The target is an ArsR family transcriptional regulator from Bacillota.

Target sequence: MEENFILEKKKFIENYNLARPIMTILGDEVRQEILLTLIETGGTGGIRVGEIQKRSHVSRSAVSHHLKILLNAGIINMRREGTKNYYYIDFDDSTVKPVILFWQQVEPMLKRCIKERESRG

Starting binder sequence: SKEAIEIAEDFYKFLNFLVDIYILKLRKAAKEKGNKGGEKIIDAIEKVLRKIVKQAVEDLKDYLIKLEEAEKKEEKQ

Modelled complex:
Amino acid sequence: MEENFILEKKKFIENYNLARPIMTILGDEVRQEILLTLIETGGTGGIRVGEIQKRSHVSRSAVSHHLKILLNAGIINMRREGTKNYYYIDFDDSTVKPVILFWQQVEPMLKRCIKERESRG
Amino acid sequence: SKEAIEIAEDFYKFLNFLVDIYILKLRKAAKEKGNKGGEKIIDAIEKVLRKIVKQAVEDLKDYLIKLEEAEKKEEKQ
């Protein structure tokens, strides 16, 4: 019974640690702003750093830095036309799988919390 | 504890970002349909979702604190 709590916590932390790298990348305010801009304005062709920067409150060099982080993480991709780079959202399911697995662990716990509140009225 | 707070903060940032994406897509779809159904309905949906996220994060934090307390009690024995 008591060992159940230790084991339960251990499993929870293990799953969290697997999800943590991608959650950290997606948790940054500037990177979130960039991703939202790509979702809102980017088509299948992508958008350039200058267009991203116009909708941003940070410098062009900061935008470029964050785009490299998102590229390296496999969350976005880039295509080149001459000297012009166009960025767009593109990721494999494997990139987000650890976050999905973490959510699957959390969901039953949240459902129990909701049921407990409803039964107490 | 520090660990429960850190996990809860990460989860908060992640869930709020998902709400941001969902609301953005709803507003975009409403604009494409000529704004019928309106911003007020979307605002109400967002308010509900933000409240749900806040409650879920608090539930996760409380759950982790309970696990920490149970773990400490077992270690003292």

All structures and outcomes described here are a structural model's predictions, plausible but never checked by measurement.

The first variant, Glu3→Lys, ranked far worse than the starting design. Glu3, early in the binder's first helix, had rested against target Ile13, and with lysine the model could not place the binder reliably. Charge reversal near target Lys9 may have been unfavorable, but the single lost contact hardly explains so large a drop.

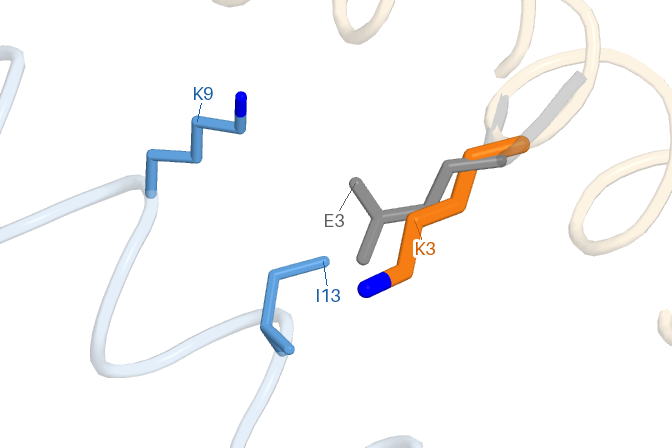
Glu3→Lys beside target Lys9 and Ile13, with the old side chain gray, the new one orange and target residues blue. These views use one predicted model apiece and draw its polar contacts as dashes; the text counts only contacts that most of the models share.

Asp10→Leu, also in the first helix, scored above the starting design and became the current lead. Aspartate had touched target Tyr16 and formed a hydrogen bond with it. Leucine gave up that bond but kept the contact and also reached target Arg20 and Met23. Covering this largely nonpolar surface was probably worth more than the hydrogen bond, especially as a carboxylate is costly to strip of water.

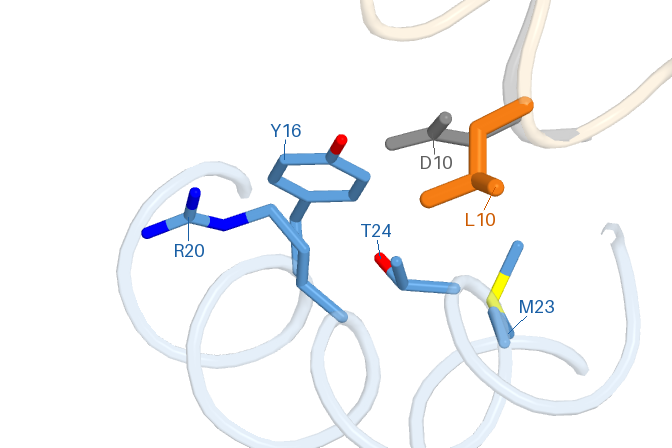
Asp10→Leu among target Tyr16, Arg20, Met23 and Thr24.

Leu67→Glu/Glu68→Tyr/Glu71→Asp, in the second helix, was predicted to bind much more weakly than the current lead. Leu67 had lain against target Glu8 and Lys9, Glu68 had grazed Lys9, and Glu71 had touched target Ile6 while forming a salt bridge with Lys9. The variant had no dependable binding mode. A new negative charge beside Glu8 or a shorter reach toward Lys9 could have contributed, but the effects could not be separated.

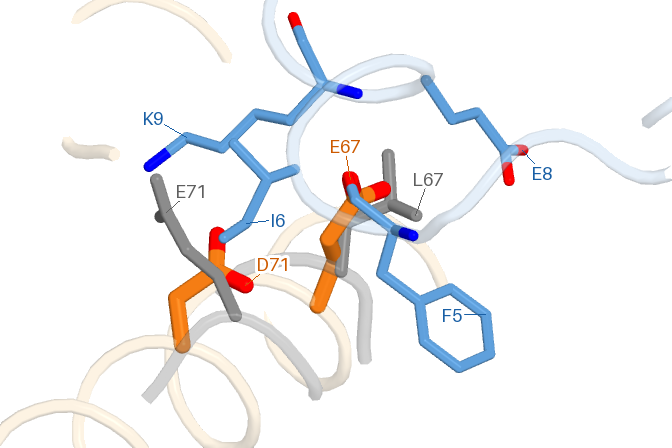
Leu67→Glu and Glu71→Asp, overlaid on the earlier design's pose, near target Phe5, Ile6, Glu8 and Lys9.

Phe17→Gln/Glu71→Ala/Glu74→Gln also ranked far worse, and its position on the target was uncertain. The binder's Phe17 had sat among target Leu26, Gln32, Leu35 and Leu36, a mostly hydrophobic site that would be expected to suit a ring better than an amide. Alanine also ruled out the salt bridge from position 71 to target Lys9, and Glu74 had touched target Ile6, so the loss could not be assigned to one replacement.

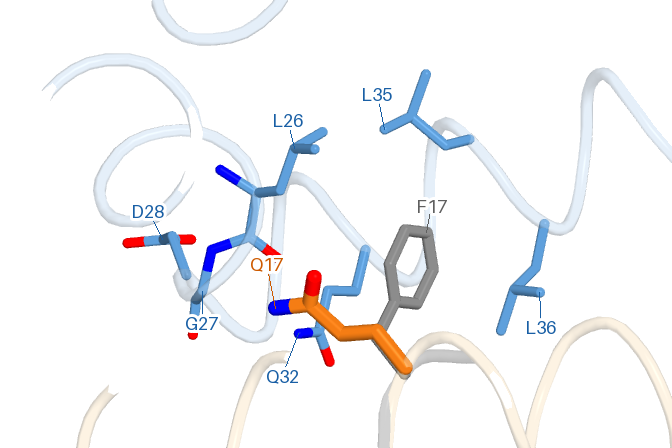
Phe17→Gln, overlaid on the earlier design's pose, near target Leu26, Gln32, Leu35 and Leu36.

Tyr63→Ile scored about level with the current lead. In the second helix, tyrosine had hydrogen-bonded to target Glu8 and touched target Met109. Isoleucine lost the bond, kept Met109 and added target Cys113, while binder Ala56 and Leu60 lost contact with target Leu110 and Met109, respectively. Gains and losses apparently cancelled, and the replacement was not kept.

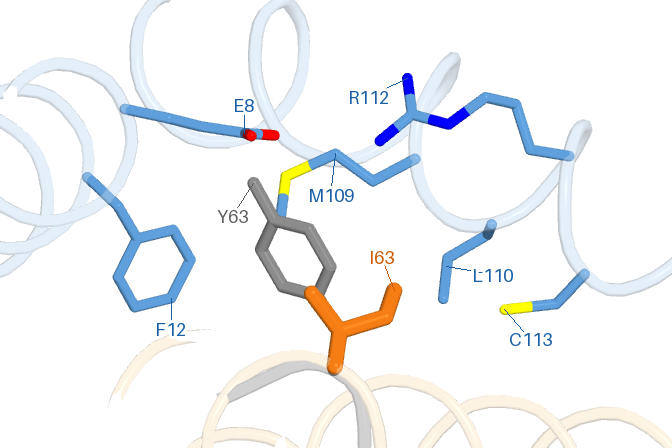
Tyr63→Ile near target Glu8, Met109 and Cys113.

Leu67→Met made no clear difference to the ranking, and the current lead stayed. Methionine, another nonpolar side chain, met target Glu8 and Lys9 just as leucine had. Elsewhere, binder Tyr63 gained a hydrogen bond to target Arg112 and binder Leu60 lost touch with target Met109.

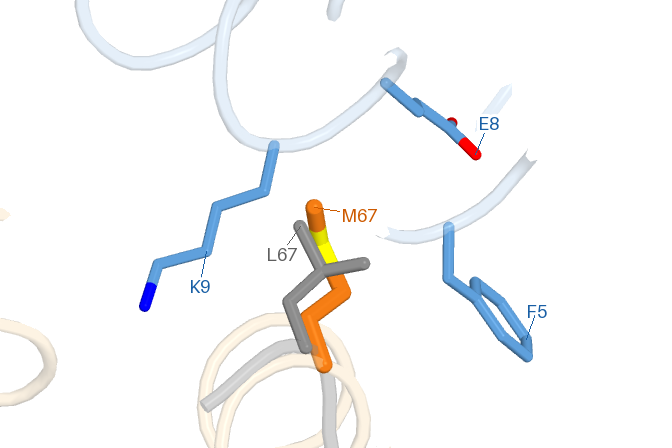
Leu67→Met beside target Phe5, Glu8 and Lys9.

With Phe14→Trp/Asp20→Glu/Leu60→Val, the design scored far below the current lead and could not be placed with confidence. Phe14 had contacted target Met23, Leu26 and Val99, Asp20 had touched target Leu36, and Leu60 had met target Phe12 and Met109. Tryptophan may have crowded its site, or valine may have fallen short of Phe12. Replacements that preserve chemical class can still alter the fit.

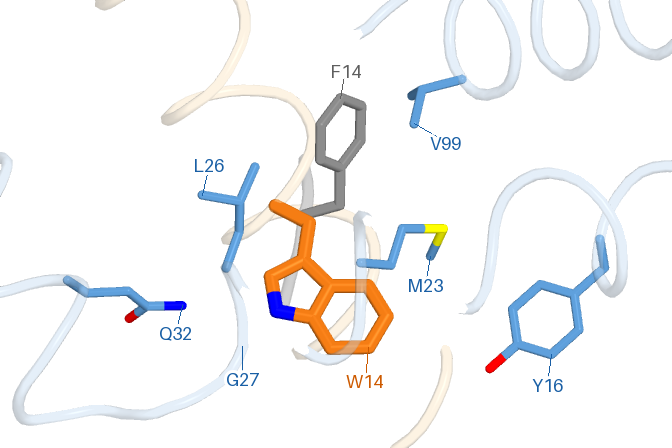
Phe14→Trp near target Met23, Leu26 and Val99.

Asp20→Ala ranked about the same as the current lead and was not adopted. From the first helix, alanine touched target Leu36 as aspartate had, suggesting that the carboxylate added little at this position.

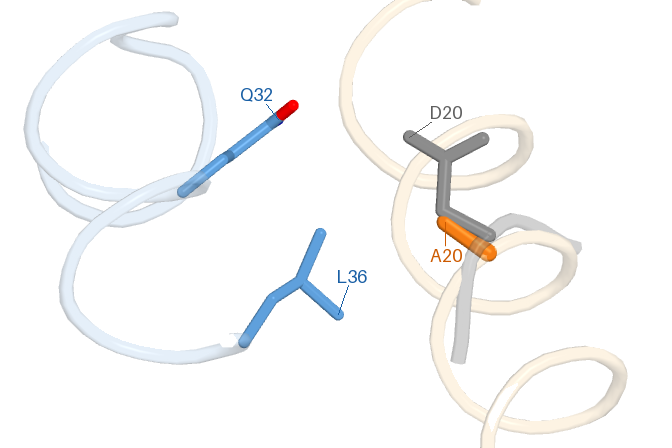
Asp20→Ala beside target Gln32 and Leu36.

Lys28→Arg was predicted to bind more weakly. Lysine, far along the first helix, had donated a hydrogen bond to the backbone of target Glu40. Arginine kept that bond and added one to the backbone of target Ile39. These contacts did not explain the decline, and an extra hydrogen bond was evidently no guarantee of improvement.

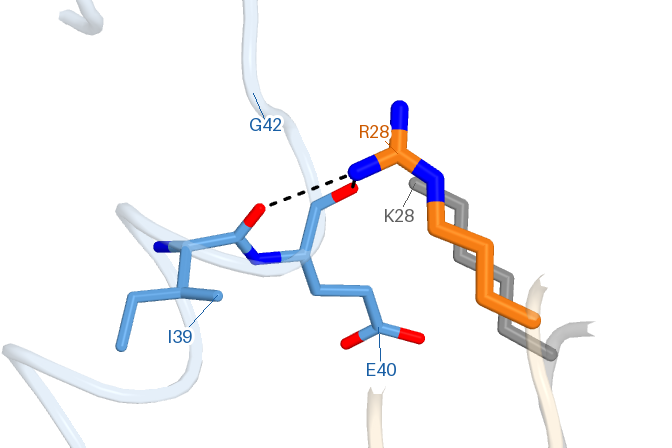
Lys28→Arg near target Ile39, Glu40 and Gly42.

Leu10→Met scored below the current lead. Methionine still touched target Tyr16 and Met23 but exchanged target Arg20 for Thr24. Since both side chains are hydrophobic, the difference may have come from shape: branched leucine perhaps fitted more snugly, with less flexibility to lose on binding.

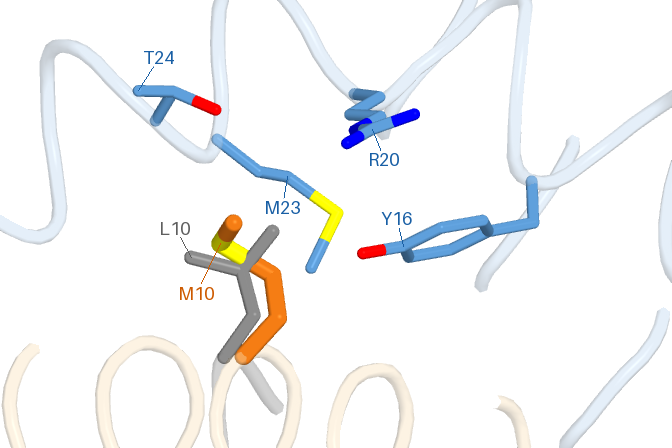
Leu10→Met among target Tyr16, Arg20, Met23 and Thr24.

Leu10→Val/Phe14→Glu/Asp20→Ser ranked far worse, with no reliable arrangement of the two chains. Valine shortened the side chain that had spanned target Tyr16, Arg20 and Met23, while glutamate put a charge where Phe14 had met target Met23, Leu26 and Val99. Either could have hurt. Serine, replacing the aspartate beside target Leu36, seemed a less likely cause because alanine had been tolerated there.

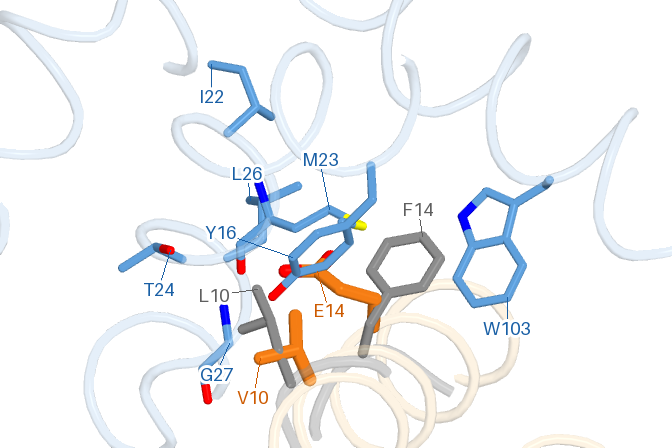
Phe14→Glu and Leu10→Val near target Tyr16, Met23, Thr24 and Leu26.

Tyr63→Ile/Leu67→Met/Glu68→Asp was predicted to bind more tightly, and all three replacements entered the current lead. Ile63 again traded the hydrogen bond to target Glu8 for contact with target Cys113, and binder Ala56 and Leu60 again lost target Leu110 and Met109. Met67 now reached target Phe5 as well as Glu8 and Lys9. Asp68 formed a salt bridge with target Lys9, which glutamate had only brushed. The first two replacements had each been neutral alone, so the salt bridge was a plausible source of the gain. However, Asp68 was not tried alone, and the three may have worked together.

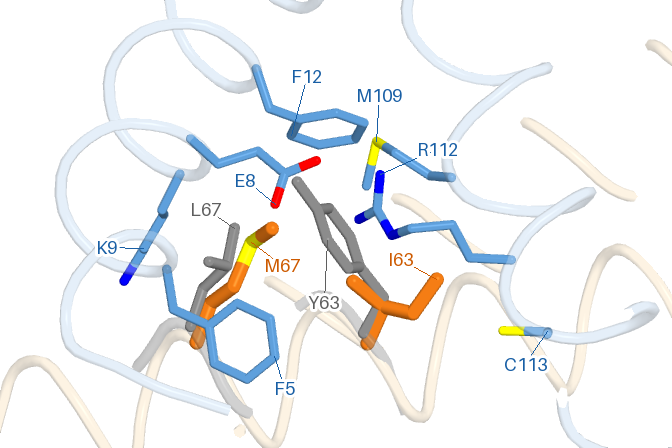
Leu67→Met and Tyr63→Ile near target Phe5, Glu8, Lys9, Met109 and Cys113.

Glu3→Arg/Lys13→Gln/Ile63→Leu ranked worse than the current lead. Arg3 made fuller contact with target Ile13 than glutamate had. Binder Lys13 had lain against target Gly27, with a backbone hydrogen bond to target Gln32, whereas glutamine only skimmed both. Leu63 kept target Met109 but exchanged Cys113 for Phe5. A positive charge at position 3 was again suspect, though the other replacements could equally have been responsible.

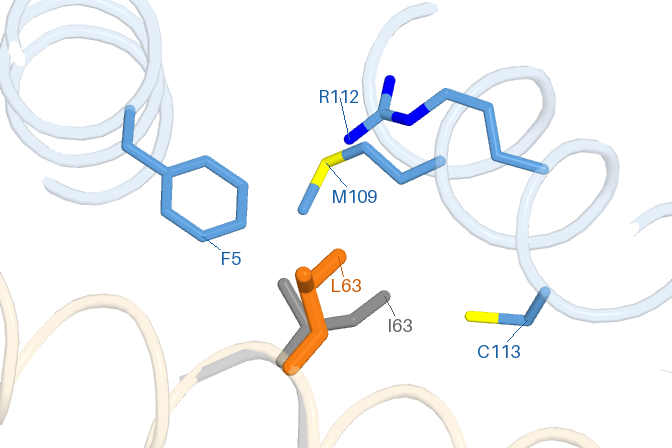
Ile63→Leu near target Phe5, Met109 and Cys113.

Leu24→Asn scored far below the current lead. From the first helix, leucine had covered target Leu36, Ile39 and Glu40. Asparagine touched only Glu40, to which it formed a hydrogen bond. That bond was probably poor compensation for losing two hydrophobic partners.

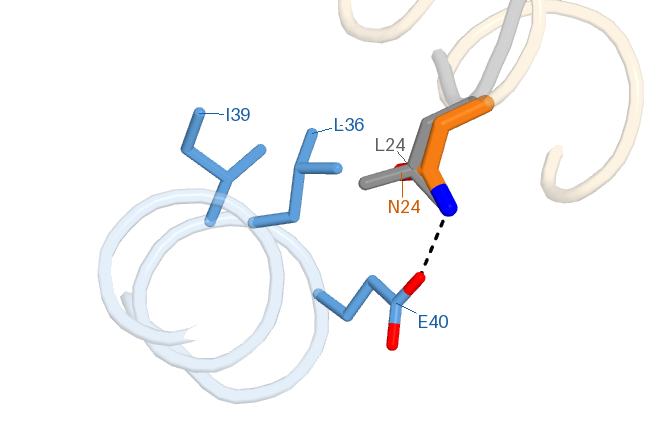
Leu24→Asn beside target Leu36, Ile39 and Glu40.

For Leu60→Gln, predicted binding was much weaker, and the model found no convincing placement. Leucine had leaned from the second helix onto the ring of target Phe12. Glutamine is similar in size but polar, so this position most likely needed a hydrophobic surface.

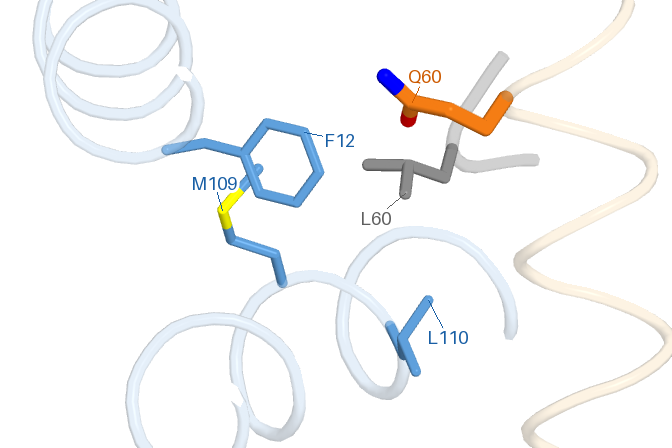
Leu60→Gln near target Phe12, Met109 and Leu110.

Glu3→Gln left the ranking essentially unchanged and was not carried forward. Glutamate had been in marginal contact with target Ile13, and glutamine lightly touched both Ile13 and target Lys9. The negative charge thus appeared dispensable, although both variants with a positive charge here had fared worse.

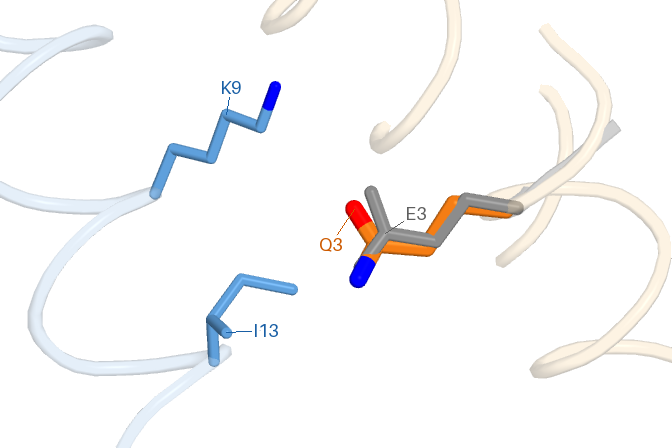
Glu3→Gln beside target Lys9 and Ile13.

Phe14→Val scored above the current lead and replaced it. Valine kept the contact with target Met23 but lost target Leu26 and Val99, while binder Leu18, one helical turn along, gained contact with target Trp103. Removing the ring may have let the first helix settle more comfortably. That reading was consistent with the poor results of the variants carrying bulky tryptophan or charged glutamate here, although both had other replacements.

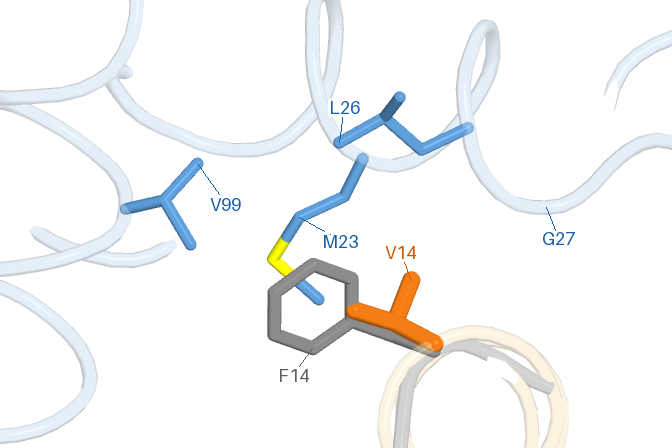
Phe14→Val near target Met23, Leu26 and Val99.

Leu10→Glu ranked worse than the current lead. Leucine had been touching target Tyr16, Met23 and Thr24. Glutamate still touched the latter two and formed hydrogen bonds to Tyr16 and to Thr24, including its backbone. As with the original aspartate, polar bonds apparently did not repay the cost of bringing a charge onto this surface.

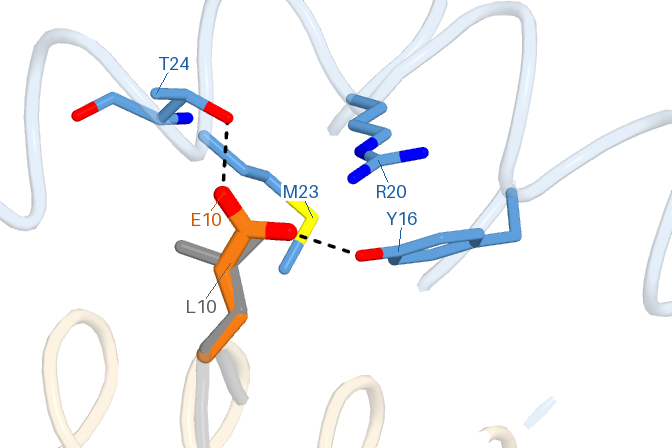
Leu10→Glu among target Tyr16, Arg20, Met23 and Thr24.

The best design overall carried Asp10→Leu/Phe14→Val/Tyr63→Ile/Leu67→Met/Glu68→Asp. It ranked far better than the starting design, and its interface was predicted with confidence.

Final binder sequence: SKEAIEIAELFYKVLNFLVDIYILKLRKAAKEKGNKGGEKIIDAIEKVLRKIVKQAVEDLKDILIKMDEAEKKEEKQ

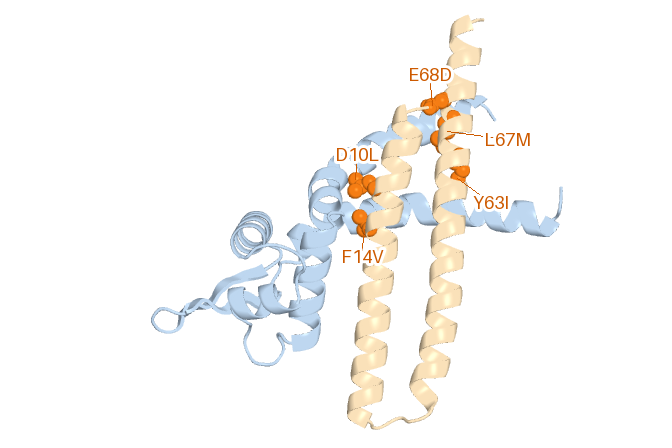
The final complex, with the target pale blue, the binder pale orange and the side chains that differ from the start as orange spheres.

For this target, the predictions favor two helices presenting mainly hydrophobic side chains. On the binder's first helix, they favor leucine at 10 against target Tyr16 and Met23, the small nonpolar valine at 14 beside Met23, and leucine at 24 over target Leu36 and Ile39. Binder Phe11, Leu15 and Leu18 met target Trp103, and Phe17 met target Leu35 and Leu36, though none was tested alone. Lysine was preferred to arginine at 28, by the backbone of target Glu40, while positions 3 and 20 tolerated neutral replacements.

On the second helix, the predictions favor leucine at 60 against target Phe12, along with the combination of Ile63 by target Met109 and Cys113, Met67 by target Phe5, and Asp68 by target Lys9. Binder Glu71 also formed a salt bridge with Lys9, and Asp59 with target Arg117, but their separate worth was not established. The predictions weigh against polar side chains at 10, 24 and 60, even where they offer hydrogen bonds, against lysine at 3, and, less certainly, against bulk or charge at 14.